The starting design was a 120-residue nanobody directed at ribosome-binding factor A from Helicobacter, and it lay across a largely helical face of the target using all three CDR loops.

Target sequence: MNIKQQRTESMLQEILSGALSQLNDTQINSLSITDVKCSKGKQSAEVFIEATDISPNERKLIVQKLNKAQGILKDYILSSTQWFRAPNLRFSFDDSLKNANTLDSIFAQIAKEKSSKN

Starting nanobody: QVKLQQSGGGLVQPGGSLRLSCAASESSFRFPPMGWYRQAPGNQRELVATIGYYGRTKYADSVKGRFTISRDNAKNTVYLQMNNLEPGDTAVYYCNLKVLAGLTGYAQYWGQGTQVTVSS

Modelled complex:
Amino acid sequence: MNIKQQRTESMLQEILSGALSQLNDTQINSLSITDVKCSKGKQSAEVFIEATDISPNERKLIVQKLNKAQGILKDYILSSTQWFRAPNLRFSFDDSLKNANTLDSIFAQIAKEKSSKN
Amino acid sequence: QVKLQQSGGGLVQPGGSLRLSCAASESSFRFPPMGWYRQAPGNQRELVATIGYYGRTKYADSVKGRFTISRDNAKNTVYLQMNNLEPGDTAVYYCNLKVLAGLTGYAQYWGQGTQVTVSS
């Protein structure tokens, strides 16, 4: 419904997919981003990662690495866009998008984000 | 591995114009910021201009209003249009591409350099 927000989310997905592929870490540079959901005003963004063939122990390690990379990923977003501020990034694994209706999953995340982060 | 191939440059009179080009080779890197630096003899290499994938630009104060950086993402090419050239612009100009390296840093790739000489 919000075209400006959809453009922001698509741009973040493209930029972050490119950034992850550049990192010299085989666990990270092989990840696939399935979706990005951004809050109003680009304060935060949830980045959903394809979970197929990634064990729970691997998922924990990957999230730790991605959180460690938060600063450089935000700098990359800023250097790639015309924005004054990069959103804070939160990383989640997305098993549910394979098993659930994609629209329902997106809708639930938007509702969750509005109720807890504003 | 990225190779940056520069073209353009040369000798020009004060007030003249030049356009520099820099093409990145086939690369697995996507959306990297690109830019131009210059180095005059006896000086450190200094930033001239940078441009992000979606068009964010930054310029050194000494070139604002005279130089324009642009990029063609389909060709992986960055350009520097240099107008109203002054003798102080004489330097070797280097194309730059920054890529993420590891979790906390960047690696930089540099073109071979091209000489720009502004003299009457």
């Amino acid at each position: 419904m919000n075209i400006k927000q959809q453009r922001t989310e698509s741009m973040l997905q493209e930029i972050l997919s490119g950034a992850l592929s550049q990192l010299n870490d085989t666990q990270i540079n092989s990840l696939s981003i399935t979706d990005v959901k951004c809050s109003k005003g680009k304060q935060s963004a949830e980045v959903f990662i394809e979970a197929t063939d990634i064990s729970p122990n691997e998922r924990k390690l990957i999230v730790q690495k991605l959180n460690k990379a938060q600063g450089i990923l935000k700098d990359y977003i800023l250097s790639s866009t015309q924005w004054f501020r990069a959103p804070n990034l939160r990383f989640s694994f997305d098993d549910s998008l394979k098993n659930a209706n994609t629209l329902d999953s997106i809708f639930a995340q938007i509702a969750k984000e509005k109720s807890s982060k504003n | 591995q990225v190779k940056l191939q520069q073209s353009g440059g040369g000798l020009v009179q004060p007030g003249g114009s030049l356009r520099l080009s820099c093409a990145a080779s086939e690369s697995s890197f996507r959306f990297p910021p690109m830019g131009w630096y210059r180095q005059a003899p006896g000086n450190q290499r200094e930033l001239v201009a940078t441009i992000g994938y979606y068009g964010r630009t930054k310029y050194a104060d000494s070139v604002k209003g005279r130089f324009t950086i642009s990029r063609d993402n389909a060709k992986n090419t960055v350009y520097l249009q240099m107008n109203n050239l002054e003798p102080g612009d004489t330097a070797v100009y280097y194309c730059n591409l920054k890529v993420l390296a590891g979790l906390t840093g960047y690696a930089q790739y540099w073109g071979q350099g091209t000489q720009v000489t502004v003299s009457s």

Residues are numbered sequentially along each chain, without an antibody numbering scheme. All structures and effects described here were computed, and none was confirmed by experiment.

In CDR1, F31 rested on the target's E14, I15, G18 and Y76, flanked by F29 against Q22 and P33 against S79, while the backbone of R30 hydrogen-bonded to Q22 and Y76. In CDR2, Y54 covered the target's M11, I15, S80 and T81 and hydrogen-bonded to E14, and R56 reached the loop around Q82. CDR3 placed L100 among the target's A19, L23, I72 and Y76, L103 against K65 and A69, and Y106 against I72. Each mutant altered the nanobody and was compared with its parent, the best design up to that point.

The first mutant, P33Q, replaced the CDR1 proline that lay against the target's S79. It yielded a binder predicted to grip the target more firmly than the parent, and the change was kept. The glutamine only grazed S79, but nearby the binder's P32 settled on Y76 and its Y53 formed a backbone hydrogen bond with S79. In CDR3, A101 made a similar bond with the target's N24, while F31 lost much of its packing. Removing a rigid proline may have let the neighbouring backbone fit the target more closely.

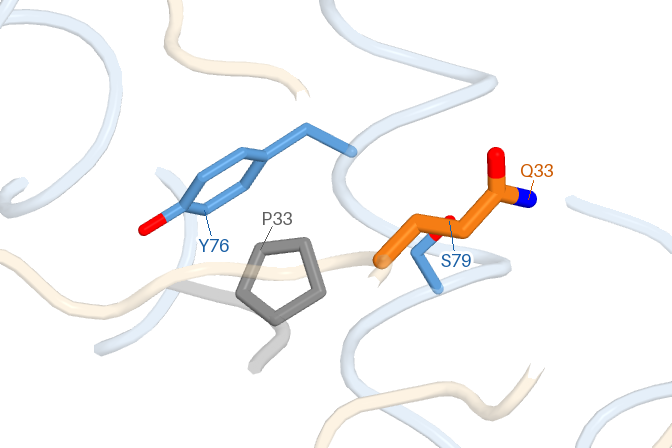
P33Q beside the target's Y76 and S79, with the old side chain in gray, the new one in orange and target residues in blue. Each close-up shows one of several predicted models, with close polar atoms joined by dashes; some don't hold up in repeat predictions, and the text doesn't count them.

R56A shortened a CDR2 arginine that was hydrogen-bonded to the backbone of the target's L78, Q82 and W83. Against the parent, it likely lost on binding and was set aside. No reliable pose emerged, so its contacts could not be read. Alanine cannot supply those side-chain bonds, and in this setting it seems that nothing made up for them.

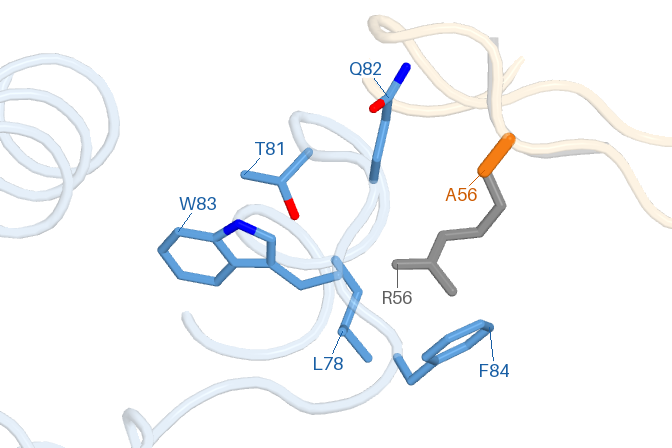
R56A laid onto the parent's pose, near the target's L78, T81, Q82, W83 and F84.

P32G removed the remaining CDR1 proline, which sat on the target's Y76 and S79. Introduced into the binder, it gave a predicted affinity that was conserved, and the parent stood. The glycine hardly reached Y76, and the binder's bonds from Y53 to S79 and from R56 to Q82 disappeared. However, F31 recovered its packing on the target's E14, I15 and Y76, so gains and losses may have cancelled.

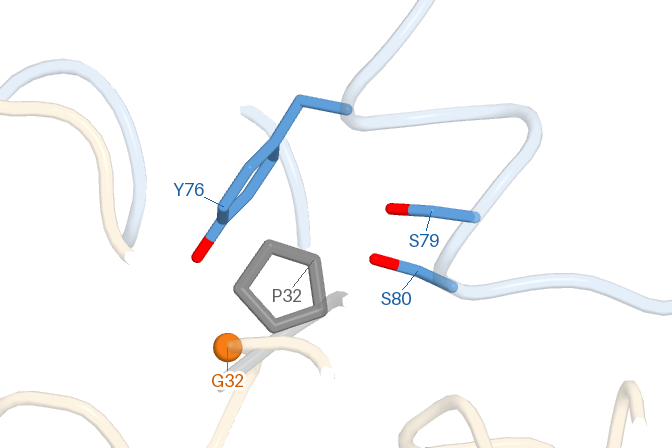
P32G with the target's Y76, S79 and S80.

R56A+G105N again removed the arginine bonded to the backbone of the target's L78, Q82 and W83, and also replaced a CDR3 glycine that skimmed I72. In silico, this mutant's affinity improved over the parent, and both changes were carried forward. A56 lay against the target's T81, and N105 still only skimmed I72, but the binder's L100 gained packing on L23 and its Y106 on I72. Some CDR1 and CDR2 contacts were lost. Since R56A alone had done worse on the same parent, G105N made the difference in this pairing, perhaps by restricting the shape of CDR3. Whether the alanine contributed anything remained unknown.

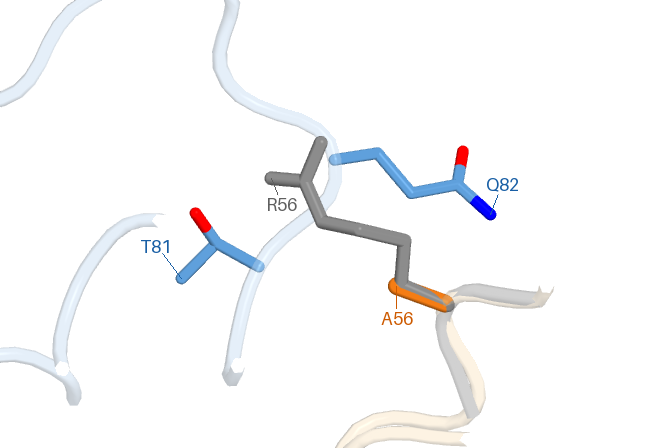
R56A near the target's T81 and Q82, with the old binder laid onto the new pose.

G102F put an aromatic ring on a CDR3 glycine in light contact with the target's L23, N24 and I72. Binding was expected to be weaker than the parent's, and the change was dropped. The phenylalanine touched the same residues just as lightly, and the only gain was the binder's P32 against Y76. The loop may have given up a conformation that glycine permits without receiving useful packing in return.

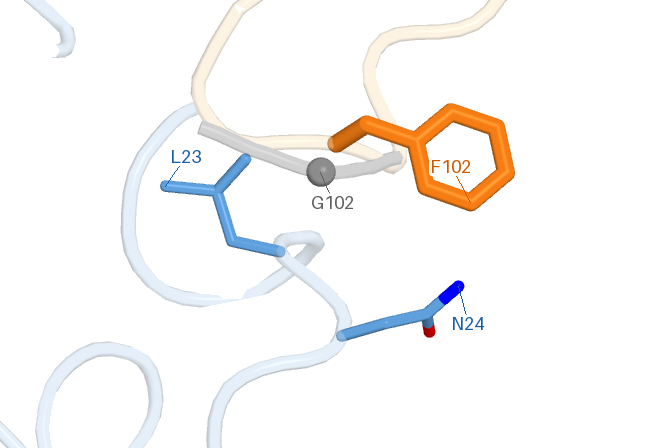
G102F beside the target's L23 and N24.

R30H exchanged a CDR1 arginine whose backbone hydrogen-bonded to the target's Q22. The resulting binder was predicted to hold the target about as firmly as the parent, which was retained. Histidine kept that bond, added another from its backbone to Y76 and leaned on G18. A position that bonds through its main chain can plausibly accept quite different side chains.

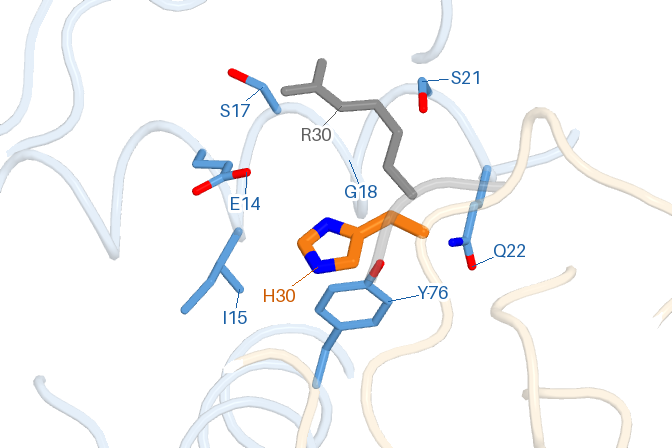
R30H with nearby target residues, including G18, Q22 and Y76.

Y106G deleted a CDR3 tyrosine that lay on the target's I72 and hydrogen-bonded to the backbone of Y76. Against the parent, it likely lost on binding by a wide margin and was discarded. The mutant could not be placed on the target with any confidence. Tyrosine offers both a broad ring for a hydrophobic surface and a hydroxyl for a polar partner, and losing the two together probably removed an anchor.

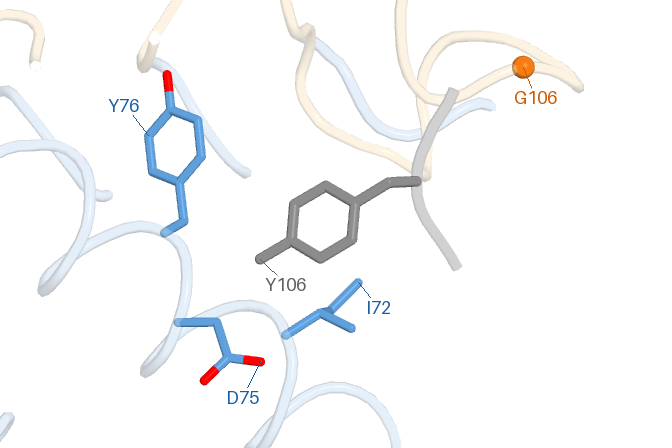
Y106G laid onto the parent's pose, beside the target's I72, D75 and Y76.

K98R altered a CDR3 lysine that had no consistent contact with the target. The change gave a predicted affinity that was improved, and this mutant became the parent. The arginine came just within reach of the target's D75 and S79. Its longer, positively charged side chain may have suited the nearby aspartate, although contacts this faint explained the gain only in part.

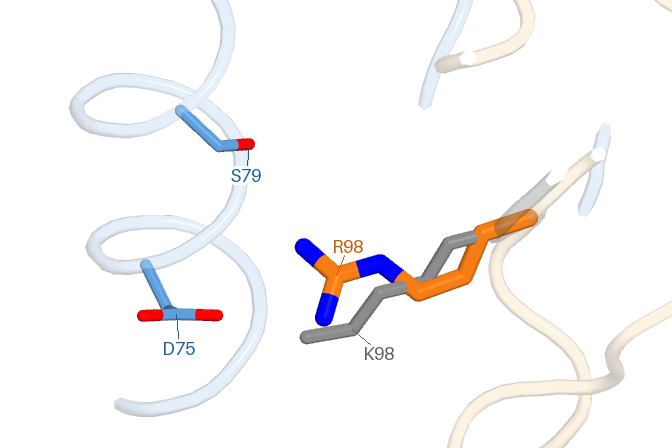
K98R with the target's D75 and S79.

V99G removed the adjacent valine, which rested on the target's Q22. In silico, affinity declined steeply relative to the parent, and the valine stayed. The glycine made no lasting contact. The binder's F31 also lost its packing on E14 and G18 and its backbone bond to Y76, although R30 gained contact with Y76 and Y54 with T81. The branched valine may have braced CDR3 and the neighbouring CDR1, a role that could matter more than its own contact.

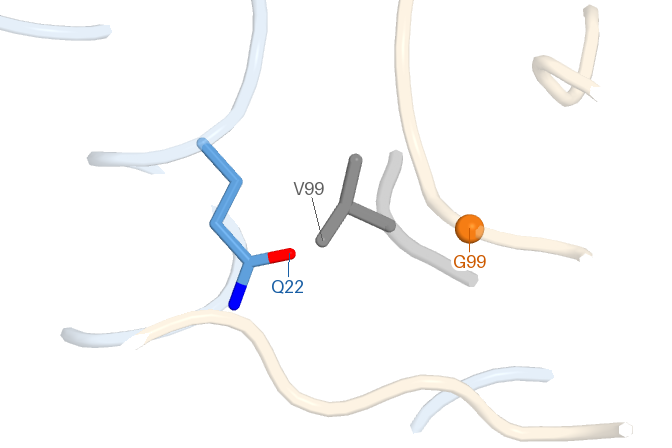
V99G beside the target's Q22.

L100V shortened the CDR3 leucine that nestled among the target's A19, L23, I72 and Y76 and bonded through its backbone to Q22. This mutant was expected to bind more weakly than the parent and was not kept. Valine still met L23, I72 and Y76, but lost A19 and the bond to Q22. The binder's V99 also left Q22 and its Y106 lost a hydrogen bond to D75, against some added packing in CDR1. The hydrophobic patch apparently needed the full reach of leucine.

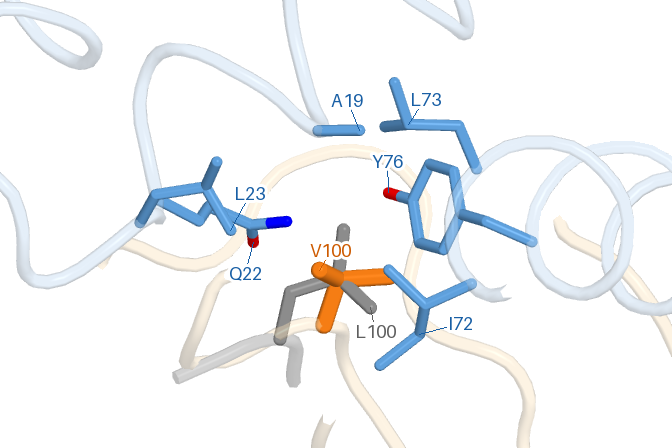
L100V among the target's A19, Q22, L23, I72, L73 and Y76.

R30K+P32G changed two CDR1 residues: the arginine, which now lay on the target's S17 and G18 and bonded through its backbone to Q22, and the proline, which only brushed Q22. The pair yielded a binder predicted to grip more firmly than the parent, and both were adopted. K30 had no stable contact, and G32 merely brushed Q22. The binder's F31 and L100 now packed on Q22 in place of V99, and its A56 met S80, while F31 and Y54 each lost an interaction with E14. The benefit may have come from a resettling of the loops. Neither change could be credited, since P32G had been neutral on an earlier parent and R30K was never tried alone.

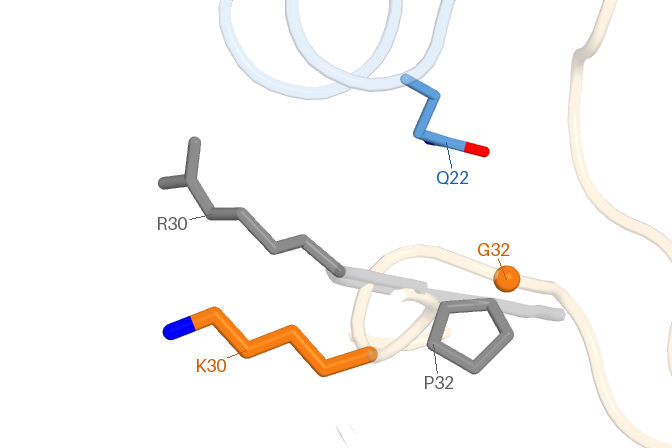
R30K+P32G near the target's Q22, with the old binder laid onto the new pose.

Y54E put an acid in place of the CDR2 tyrosine that covered the target's E14 and I15 and hydrogen-bonded to the backbone of E14. It likely lost heavily to the parent on binding and was rejected. The ring's packing was gone, and the new glutamate sat close to the target's E14. Repulsion between the two negative charges probably compounded the loss of hydrophobic cover.

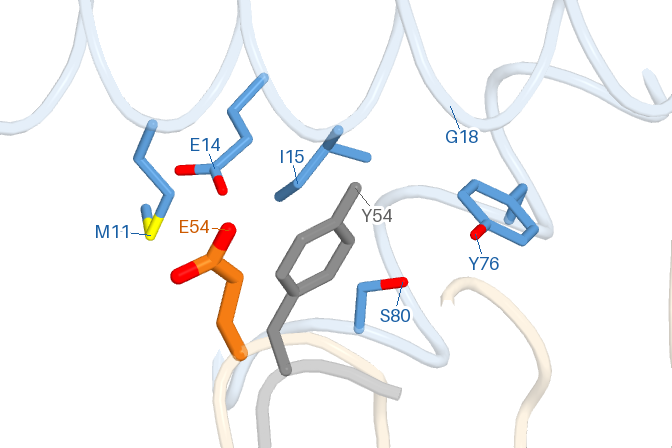
Y54E with nearby target residues, including M11, E14, I15 and S80.

T57I replaced a CDR2 threonine whose backbone hydrogen-bonded to the target's Q82. Predicted affinity was conserved, so the parent stayed in place. The isoleucine made no regular contact, while elsewhere the binder's R98 gained a hydrogen bond to S79 and its L100 lost packing on Q22. Position 57 appeared to be peripheral, with little for a hydrophobic side chain to rest on.

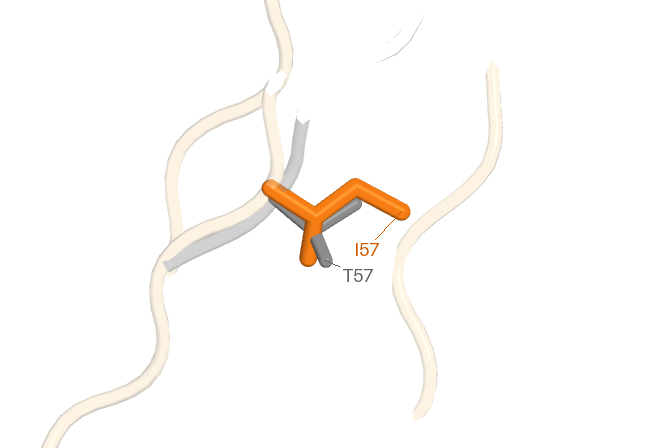
T57I with the old binder laid onto the new pose and no target residue close enough to be drawn.

A101L enlarged a CDR3 alanine joined to the target's N24 by a hydrogen bond between the two backbones. In silico, affinity was on par with the parent, and the alanine was retained. Leucine preserved that bond but added no packing, and the binder's L100 lost its backbone bond to Q22. The position seemed to act through its main chain, leaving the extra bulk unused.

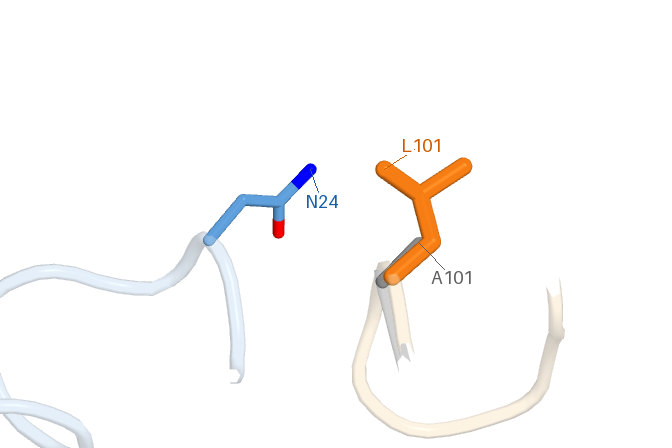
A101L beside the target's N24.

Y54F+Y106R changed two tyrosines. Y54 covered the target's E14 and I15 and bonded to the backbone of E14, while Y106 lay on I72 and D75 and hydrogen-bonded to D75. Binding was expected to be far weaker than the parent's, and neither change was kept. F54 retained the packing but lacked the hydroxyl for the bond. R106 formed a salt bridge with the target's D75 but no longer covered I72. The damage could not be assigned to either change, though the result agreed with Y106G in suggesting that the ring on I72 mattered.

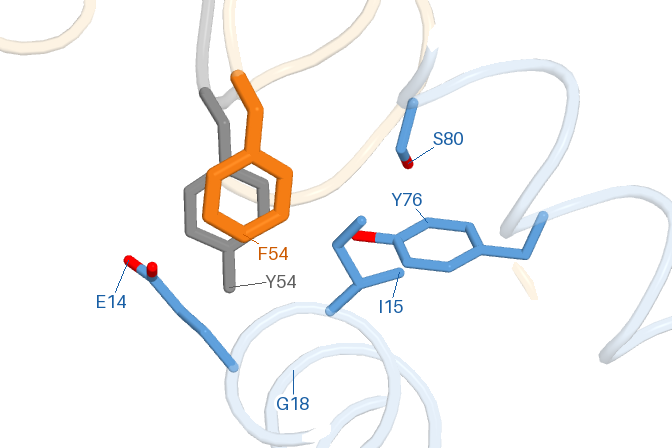
Y54F with nearby target residues, including E14, I15 and Y76.

Q108H replaced a CDR3 glutamine that made no persistent contact with the target. It yielded a binder predicted to grip more firmly than the parent, and it was kept. The histidine likewise stayed clear of the target. In CDR1, F29 gained packing on the target's Q22, and F31 shifted from G18 and Q22 to E14 and I15, losing its backbone bond to Y76. The effect was presumably indirect, and the contacts did not explain it.

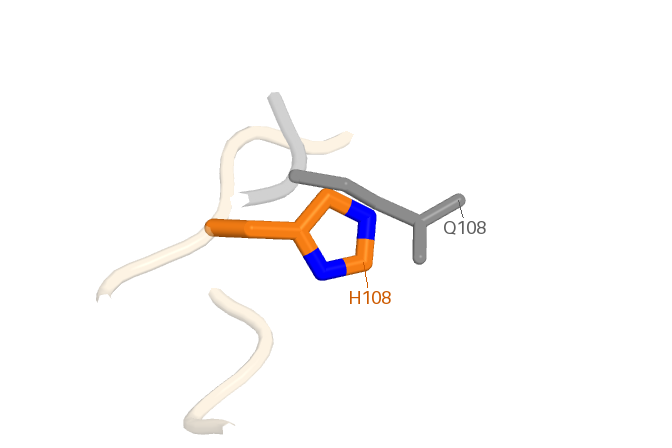
Q108H, with no target residue close enough to be drawn.

This mutant was the best design overall, carrying R30K+P32G+P33Q+R56A+K98R+G105N+Q108H. It had a confidently modelled interface and was predicted to bind far better than the starting design.

Final nanobody: QVKLQQSGGGLVQPGGSLRLSCAASESSFKFGQMGWYRQAPGNQRELVATIGYYGATKYADSVKGRFTISRDNAKNTVYLQMNNLEPGDTAVYYCNLRVLAGLTNYAHYWGQGTQVTVSS

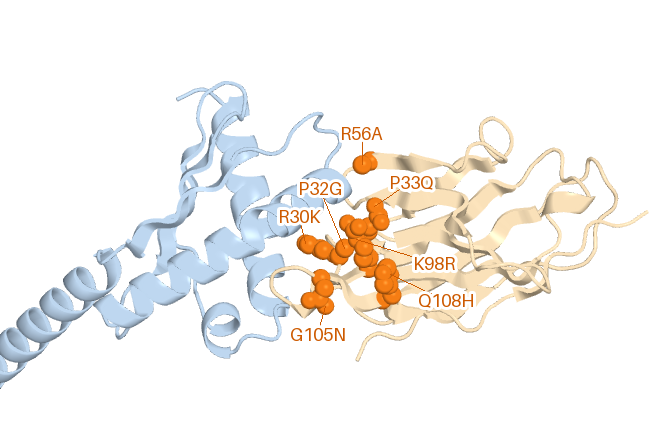
The whole final complex, with the target in pale blue, the binder in pale orange and the side chains that differ from the start as orange spheres.

Taken together, the predictions favored hydrophobic and aromatic side chains on the target's helices, with polar partners at their edges. In the binder's CDR3, this meant a full-length leucine at 100 for the target's A19, I72 and Y76, a supporting valine at 99, and a tyrosine at 106 that covered I72 while bonding to D75 and Y76. Arginine was preferred to lysine at 98, where it ultimately formed a salt bridge with the target's D75 and a hydrogen bond with S79. On the other side, the binder's Y54 covered M11, I15, S80 and T81, and its F31, never itself varied, lay on E14, I15 and Y76. Binder positions 30, 57 and 101 tolerated substitution, and several gains came from residues with little direct contact, probably through loop shape. The predictions disfavored shrinking the binder's V99, L100 or Y106, placing an acid at 54 beside the target's E14, putting a bulky ring at 102, and removing R56 without a compensating change.